# Tuning a nanobody against bacterial ribonuclease P protein

The target is the protein component of bacterial ribonuclease P, the enzyme that trims the 5′ leader from precursor tRNA. The site combines a hydrophobic stretch of β-sheet, its neighbouring loops and an arginine-rich helix.

Target sequence: HSRCFVVITRPGTGLIGFGTSKGIGTHVKRNRQRRRAQAALRQCSAPTNIDLIVMVKQNAINADLPTMVKELSFLLR

Starting nanobody: QVQLVESGGGLVQAEGSLRLSCLVSGDIDDYYAMGWYRQAPGKQREFVARIIEGFPTRYADSVRGRFTISKDNSKKTLYLQMGSLQPEDTAVYYCRLLDYGDYWGQGTQVTVSS

Here is the predicted structure of the unmutated complex.
């Protein structure tokens, strides 16, 4: 857990999925946060032998991209 | 609730082609991470292909160059175009969605005769 994300992992084959909190707002607003989370995740070194769900929390609205990268990198270590 | 329904399986001769479809239904507008898996009799289910919006597609080595994964968001449908089919491709093929949860279809049988 972190301020911006919940990350769920299990052994797998590298499928990466997303979810967004309804507290973020409309579909348009949630899609924006998902795209920001994807951009942040691409800067992380994610293992290819796991499946991963990134749940984006409402607090992600207030975070800049470097903060999101730090949080995801920490959760994936 | 989210449902995945595969179709397009069947019997085909070796070197033939099939296109599998997976229709996503239910109250979900975010279906960005999807994949195809297969399970032959007596074997473990194996990865075939994945498509994740914003990332390169990926294929198992055994199907690379022969299979193509794609999707049509307007139709809420995931596809697997299978070419140059061989008897070893015989399996039940499963669609998977990993957004908001881990969802699987019931599978569609593909049988490749020699």

All structures here are modelled, and the effects on binding are computed from them rather than measured. Numbering is sequential along each chain, with no antibody scheme. Target residues are always labelled as such, and all others belong to the nanobody.

## Trial 1

Two CDR3 mutations go into the starting design: Arg96 to Val and Tyr100 to Ser. Arg96 rests on target Leu15 and forms a salt bridge with target Asp51. Tyr100 pairs backbones with target Phe18, covers target Gly19 and Thr20, and hydrogen-bonds to the latter.

The variant ranks far lower, with no reliable binding pose. Both replacements are smaller, so lost contact at either position could be responsible.

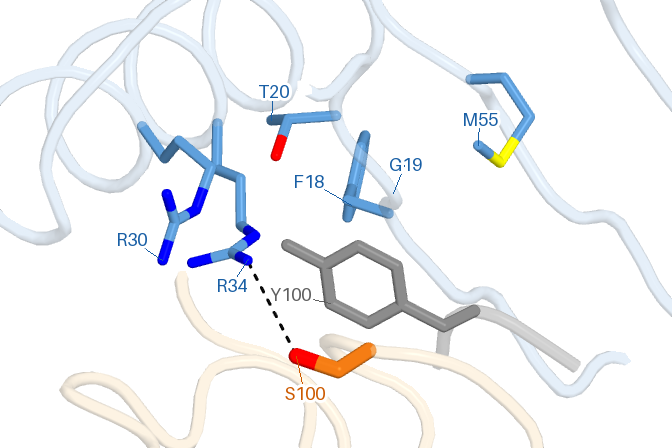
Tyr100 to Ser near target Phe18, Gly19 and Thr20, with the old side chain gray, the new one orange and target residues blue. Only one of the repeated predictions is pictured each time, with dashes for its possible hydrogen bonds; the description keeps to bonds found in a majority of the models.

## Trial 2

This trial combines Asp29 to His, Ala33 to Ser, Phe55 to Arg and Tyr100 to Glu. Asp29 hydrogen-bonds to target His27, Ala33 touches target Leu15, Phe55 lies against target Gln38 and Arg42, and Tyr100 follows the target strand from Phe18 to Thr20.

Predicted affinity increases, and this becomes the working design. Ser33 and Arg55 hydrogen-bond to the backbone of target Ile16 and Leu41, respectively, and His29 meets target Arg34. Glu100 keeps the backbone pairing and touches target Gly19 and Met55. Nearby, Tyr32 leaves target Asn31 and Arg34 for target Ile16, while Asp30 engages target Arg34 and Gln38. The new polar bonds plausibly help, but no single mutation can take the credit.

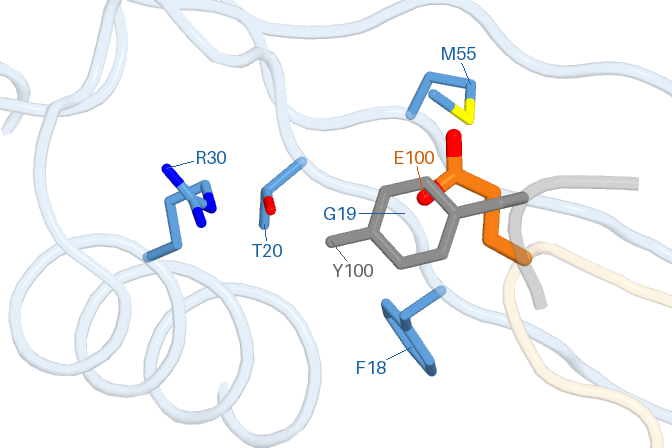
Tyr100 to Glu beside target Phe18, Gly19, Thr20 and Met55.

## Trial 3

The mutations are Ser33 to Thr, Glu53 to Asp, Arg55 to Leu and Arg96 to Ser. Ser33 and Arg55 bond to the target backbone, Glu53 grazes target Arg42, and Arg96 pairs with target Asp51.

Predicted affinity decreases sharply, and the nanobody cannot be placed with confidence. Leucine has no side-chain hydrogen-bond donor and serine no charge, so either arginine may be missed.

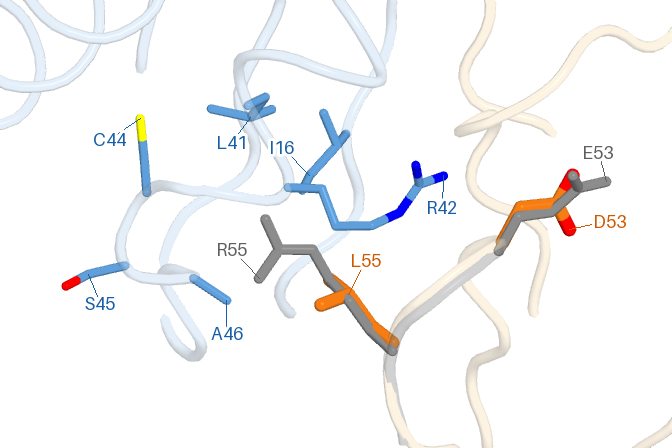
Arg55 to Leu and Glu53 to Asp, overlaid on the earlier pose near target Leu41, Arg42 and Ala46.

## Trial 4

Tyr32 to Ile comes with Arg58 to Tyr. Tyr32 sits against target Ile16, Phe18 and Gln38, while Arg58 in CDR2 touches target Thr48.

This pair ranks far lower and yields no dependable complex. A branched side chain may fit poorly where the flat ring lay, though position 58 could matter too.

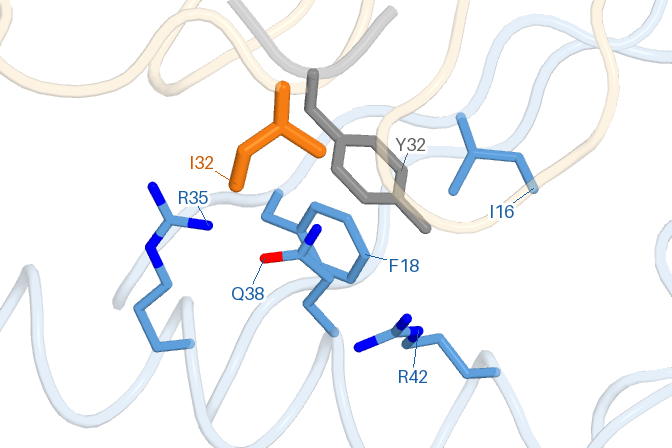
Tyr32 to Ile among target Ile16, Phe18 and Gln38.

## Trial 5

Glu100 to Met is tried alone. The glutamate pairs backbones with target Phe18 and lies over target Gly19 and Met55.

The ranking is essentially unchanged, so Glu100 stays. Methionine covers the same target Gly19 and Met55, although the backbone bond drops out. This suggests that negative charge is not essential here.

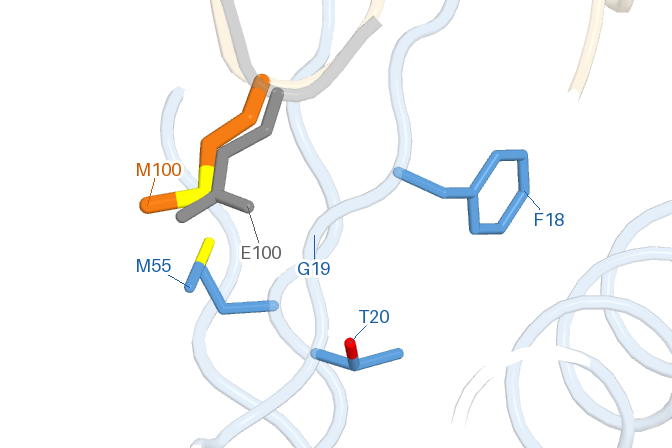
Glu100 to Met next to target Phe18, Gly19 and Met55.

## Trial 6

Here the mutations are Asp30 to Leu, Ser33 to Phe, Ile52 to Tyr and Arg96 to His. Asp30 bonds to target Arg34 and Gln38, Ser33 and Ile52 both touch target Ile16, and Arg96 pairs with target Asp51.

The result ranks far below the working design, without a convincing pose. The added rings may crowd target Ile16, and removing salt bridges could add to the cost.

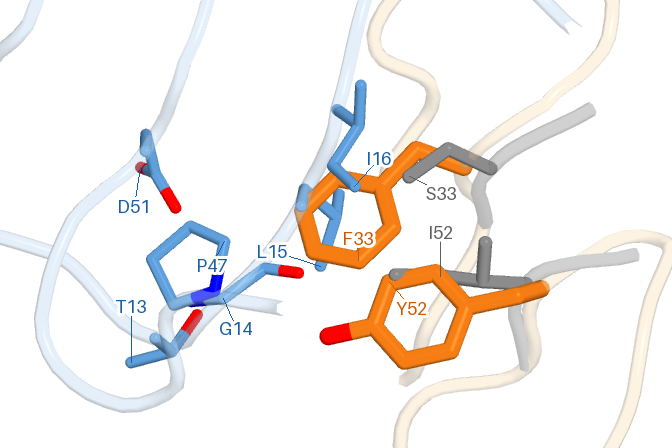
Ile52 to Tyr and Ser33 to Phe, overlaid on the earlier pose by target Gly14, Leu15 and Ile16.

## Trial 7

Arg55 to Gln is paired with Asp102 to Leu. Arg55 reaches target Ala46 and the backbone of target Leu41, and Asp102 forms a salt bridge with target Arg10.

A large decrease in predicted affinity follows, and the binding geometry is uncertain. Glutamine may be too short to reach that backbone, and leucine cannot balance the target's charge.

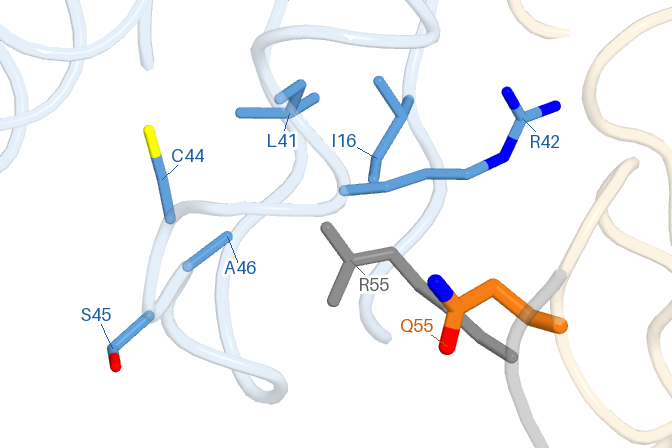
Arg55 to Gln near target Leu41, Cys44 and Ala46.

## Trial 8

The only mutation is Tyr32 to His, changing the CDR1 ring that contacts target Ile16, Phe18 and Gln38.

It ranks lower. His32 keeps target Phe18 and Gln38 but loses target Ile16, which Arg55 now touches, and His29 slips off target Arg34. The smaller, more polar ring probably covers this hydrophobic patch less well.

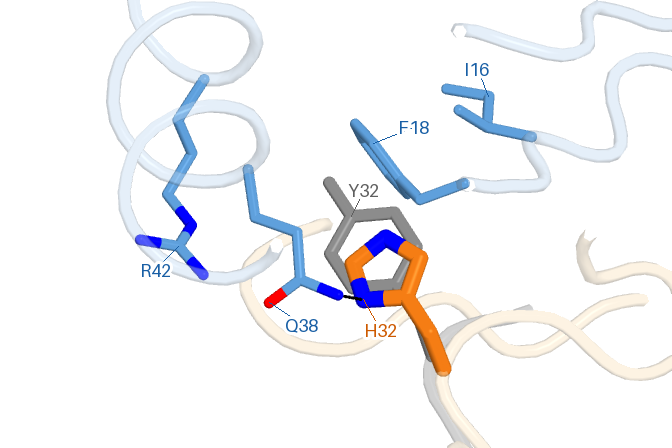
Tyr32 to His facing target Ile16, Phe18 and Gln38.

## Trial 9

This variant carries Arg58 to Phe, Arg96 to Tyr, Leu98 to Asn and Asp102 to Ser. Arg58 touches target Thr48, and Arg96 and Asp102 pair with target Asp51 and Arg10. Leu98 nestles against target Leu15, Ile16, Gly17 and Ile53.

It ranks far lower, and no trustworthy pose emerges. Putting a polar amide on a hydrophobic patch while removing the neighbouring charge pairs is a likely cause.

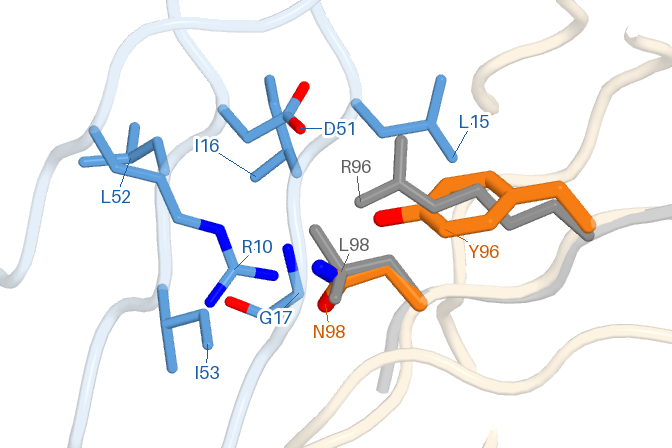
Leu98 to Asn and Arg96 to Tyr, overlaid on the earlier pose near target Leu15, Asp51 and Ile53.

## Trial 10

Arg96 to Asn and Asp99 to Asn change residues that form salt bridges with target Asp51 and Arg34, respectively.

Predicted affinity decreases greatly, leaving no well-defined complex. Neutral amides can hydrogen-bond, but at least one of these positions seems to need its original charge or shape.

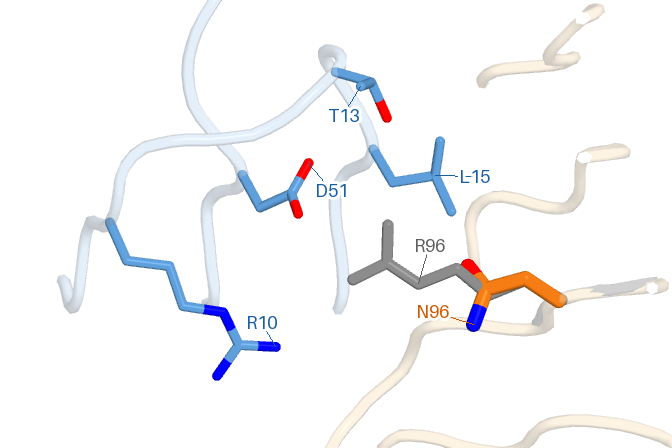
Arg96 to Asn, overlaid on the earlier pose beside target Arg10, Leu15 and Asp51.

## Trial 11

In CDR1, His29 to Asn accompanies Gly35 to Ile. His29 leans on target Arg34, while Gly35 only brushes target Leu15.

The variant ranks far lower and has no reliable pose. These modest contacts do not explain the drop, though isoleucine may not fit the nanobody's own fold where glycine sat.

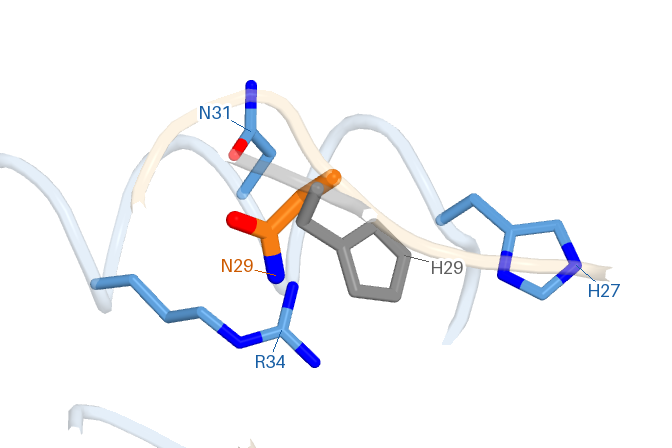
His29 to Asn near target His27, Asn31 and Arg34.

## Trial 12

The nanobody takes Asp30 to Arg, Met34 to Arg, Arg96 to Ala and Glu100 to Tyr. Asp30 and Arg96 pair with target Arg34 and Asp51. Met34 skims target Leu15, and Glu100 lies along the target strand.

Predicted affinity decreases steeply, with the pose unresolved. One plausible contributor is repulsion between the new arginine at position 30 and target Arg34.

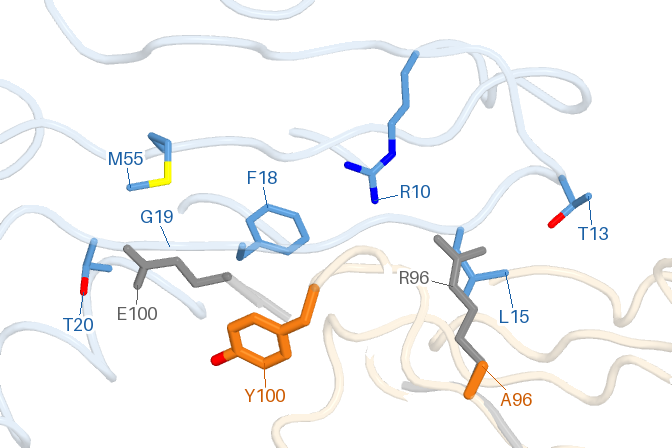
Glu100 to Tyr and Arg96 to Ala, overlaid on the earlier pose near target Leu15, Phe18 and Met55.

## Trial 13

Ile52 to Val trims a carbon from a CDR2 side chain that touches target Ile16.

This ranks higher and becomes the working design. Val52 makes only light contact with target Gly14, Leu15 and Ile16. Ser33 now touches target Leu15 and Arg55 reaches target Ile16, although Asp30 loses its salt bridge. The smaller residue may let its neighbours settle closer.

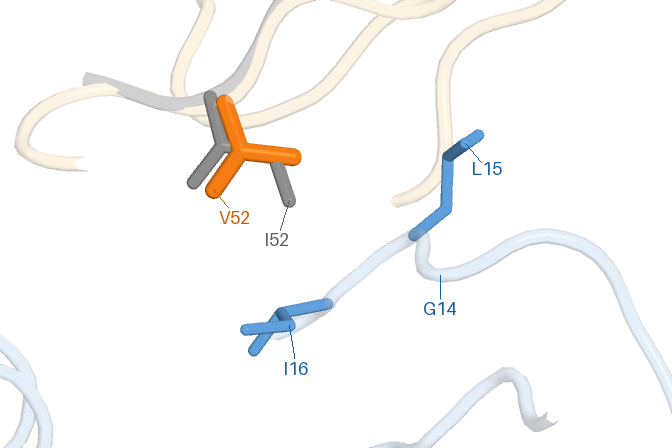
Ile52 to Val beside target Gly14, Leu15 and Ile16.

## Trial 14

Tyr32 to Leu is combined with Glu100 to Asp. Tyr32 covers target Ile16, Phe18 and Gln38, and Glu100 extends over target Gly19 and Met55.

The pair ranks far lower. Leu32 loses target Ile16, while Asp100 retains only the backbone pairing with target Phe18. Hydrogen bonds elsewhere shift, with gains at Arg50 and Asp99 and losses at Asp30 and Arg55. Both replacements appear too short to cover the original surface.

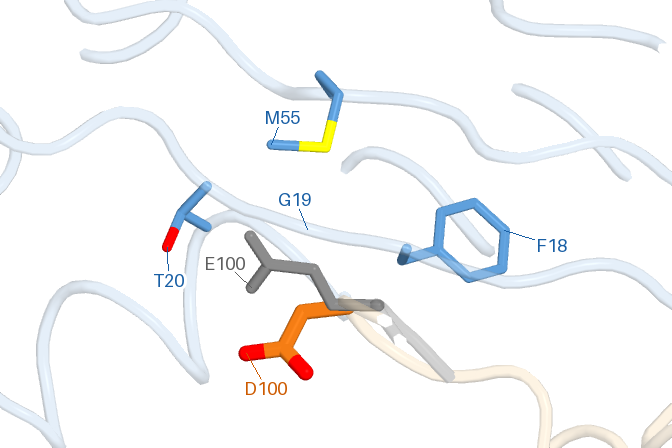
Glu100 to Asp alongside target Phe18, Gly19 and Met55.

## Trial 15

This trial makes His29 to Leu and Arg96 to Asn. His29 at this point hydrogen-bonds to target Arg34. Arg96 contacts target Leu15 and Asp51, close to the like charge of target Arg10.

Predicted affinity decreases by a wide margin, and no clear pose is found. Any relief from repulsion is apparently outweighed, perhaps by the lost polar bonds.

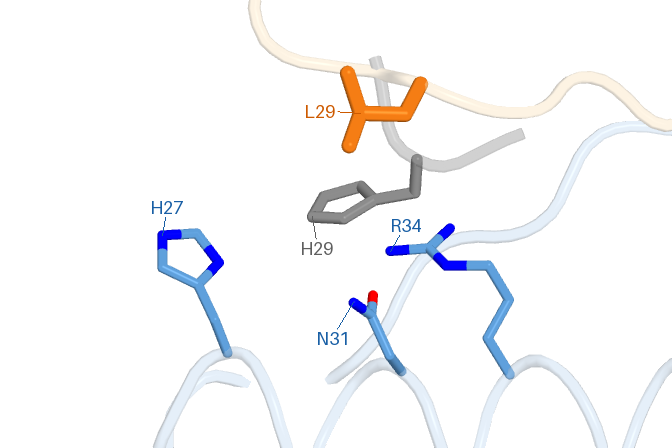
His29 to Leu, overlaid on the earlier pose by target His27, Asn31 and Arg34.

## Trial 16

Leu98 to Phe goes in with Glu100 to Tyr. Leu98 sits on target Leu15, Ile16, Gly17 and Ile53, and Glu100 pairs backbones with target Phe18.

The combination ranks far lower. Phe98 keeps the leucine's contacts and adds target Asp51. Tyr100 touches target Gly19 and Met55 without the backbone bond, and Tyr37 stops resting on target Thr13. Methionine lost that bond at no clear cost, so the contacts offer no simple explanation.

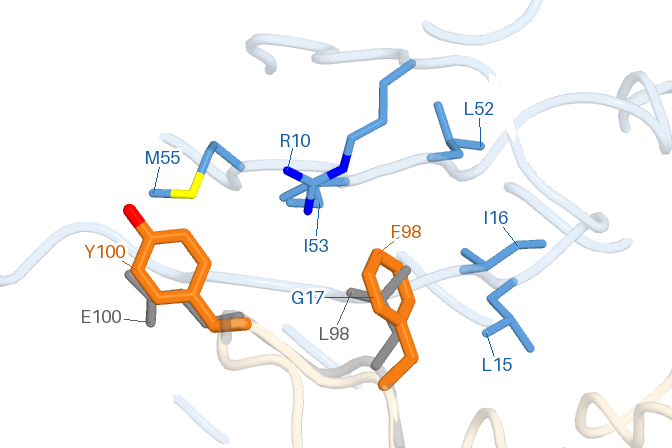
Leu98 to Phe and Glu100 to Tyr near target Leu15, Ile53 and Met55.

## Trial 17

Leu98 to Phe is now paired with Gly101 to Asp. Leu98 occupies the same hydrophobic patch, and Gly101 has no consistent contact with the target.

Predicted affinity increases, and both mutations are kept. Phe98 covers target Leu15, Ile16, Gly17 and Ile53, while Asp101 finds no regular partner. Asp30 regains its salt bridge, Val52 meets target Leu15, and Arg50 bonds to the backbone of target Thr13. Tyr37 leaves that threonine, and Ser33 lies less closely on target Ile16.

The ring may fill the patch better, or aspartate may shape the loop or suit the target's positive charge. Either way, trial 16's drop probably involved Tyr100.

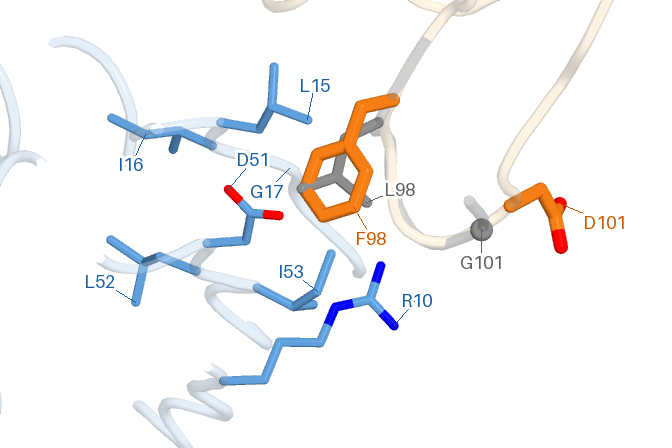
Leu98 to Phe and Gly101 to Asp, with target Arg10, Leu15, Ile16 and Ile53.

## Trial 18

Phe98 to Trp is tried with Asp99 to Tyr. Phe98 lies on the hydrophobic patch, while Asp99 bonds to the backbone of target Phe18 and pairs with target Arg34.

The variant ranks far lower, with no credible pose. Tryptophan may be too large, and tyrosine gives up a salt bridge while adding more bulk.

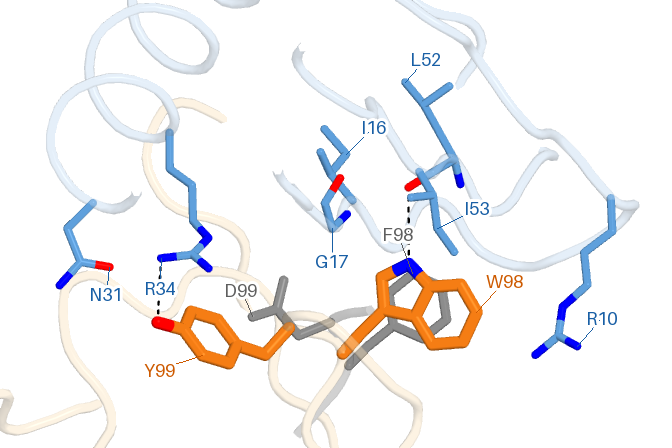
Phe98 to Trp and Asp99 to Tyr near target Ile16, Arg34 and Ile53.

## What this target wants

The best design comes from trial 17 and ranks far higher than the start. It carries Asp29 to His, Ala33 to Ser, Ile52 to Val, Phe55 to Arg, Leu98 to Phe, Tyr100 to Glu and Gly101 to Asp.

Final nanobody: QVQLVESGGGLVQAEGSLRLSCLVSGDIHDYYSMGWYRQAPGKQREFVARIVEGRPTRYADSVRGRFTISKDNSKKTLYLQMGSLQPEDTAVYYCRLFDEDDYWGQGTQVTVSS

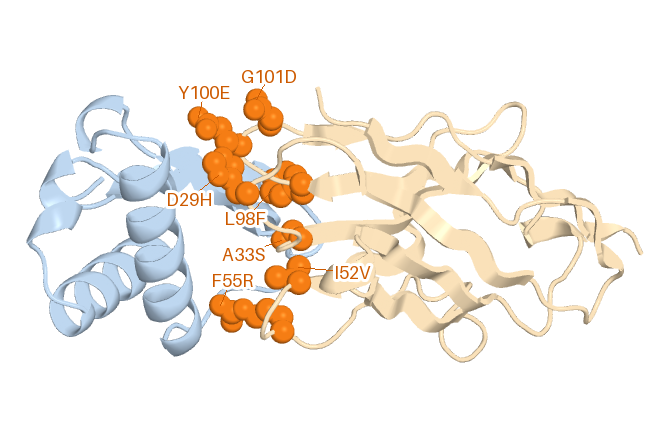
The final complex, with the target pale blue, the nanobody pale orange and side chains that differ from the start as orange spheres.

The predictions favor a hydrophobic centre over target Leu15, Ile16, Phe18 and Ile53, built from Tyr32, Phe98 and a compact Val52. The preferences at 32 and 52 are the clearest, because single mutations support them. At 100, a long, flexible Glu or Met reaches target Met55.

Around that centre, they favor Ser33, Arg50, Arg55 and Arg58 bonding to exposed target backbone, with acidic Asp30 and Asp99 facing target Arg34. Arg96 is prudent to keep, since every variant replacing it ranks far lower. However, it is never changed alone, and its salt bridge is not evident in the final model.

The predictions argue against shrinking Tyr32 and, less certainly because the mutations come in groups, against removing charge pairs or crowding the centre with several large rings.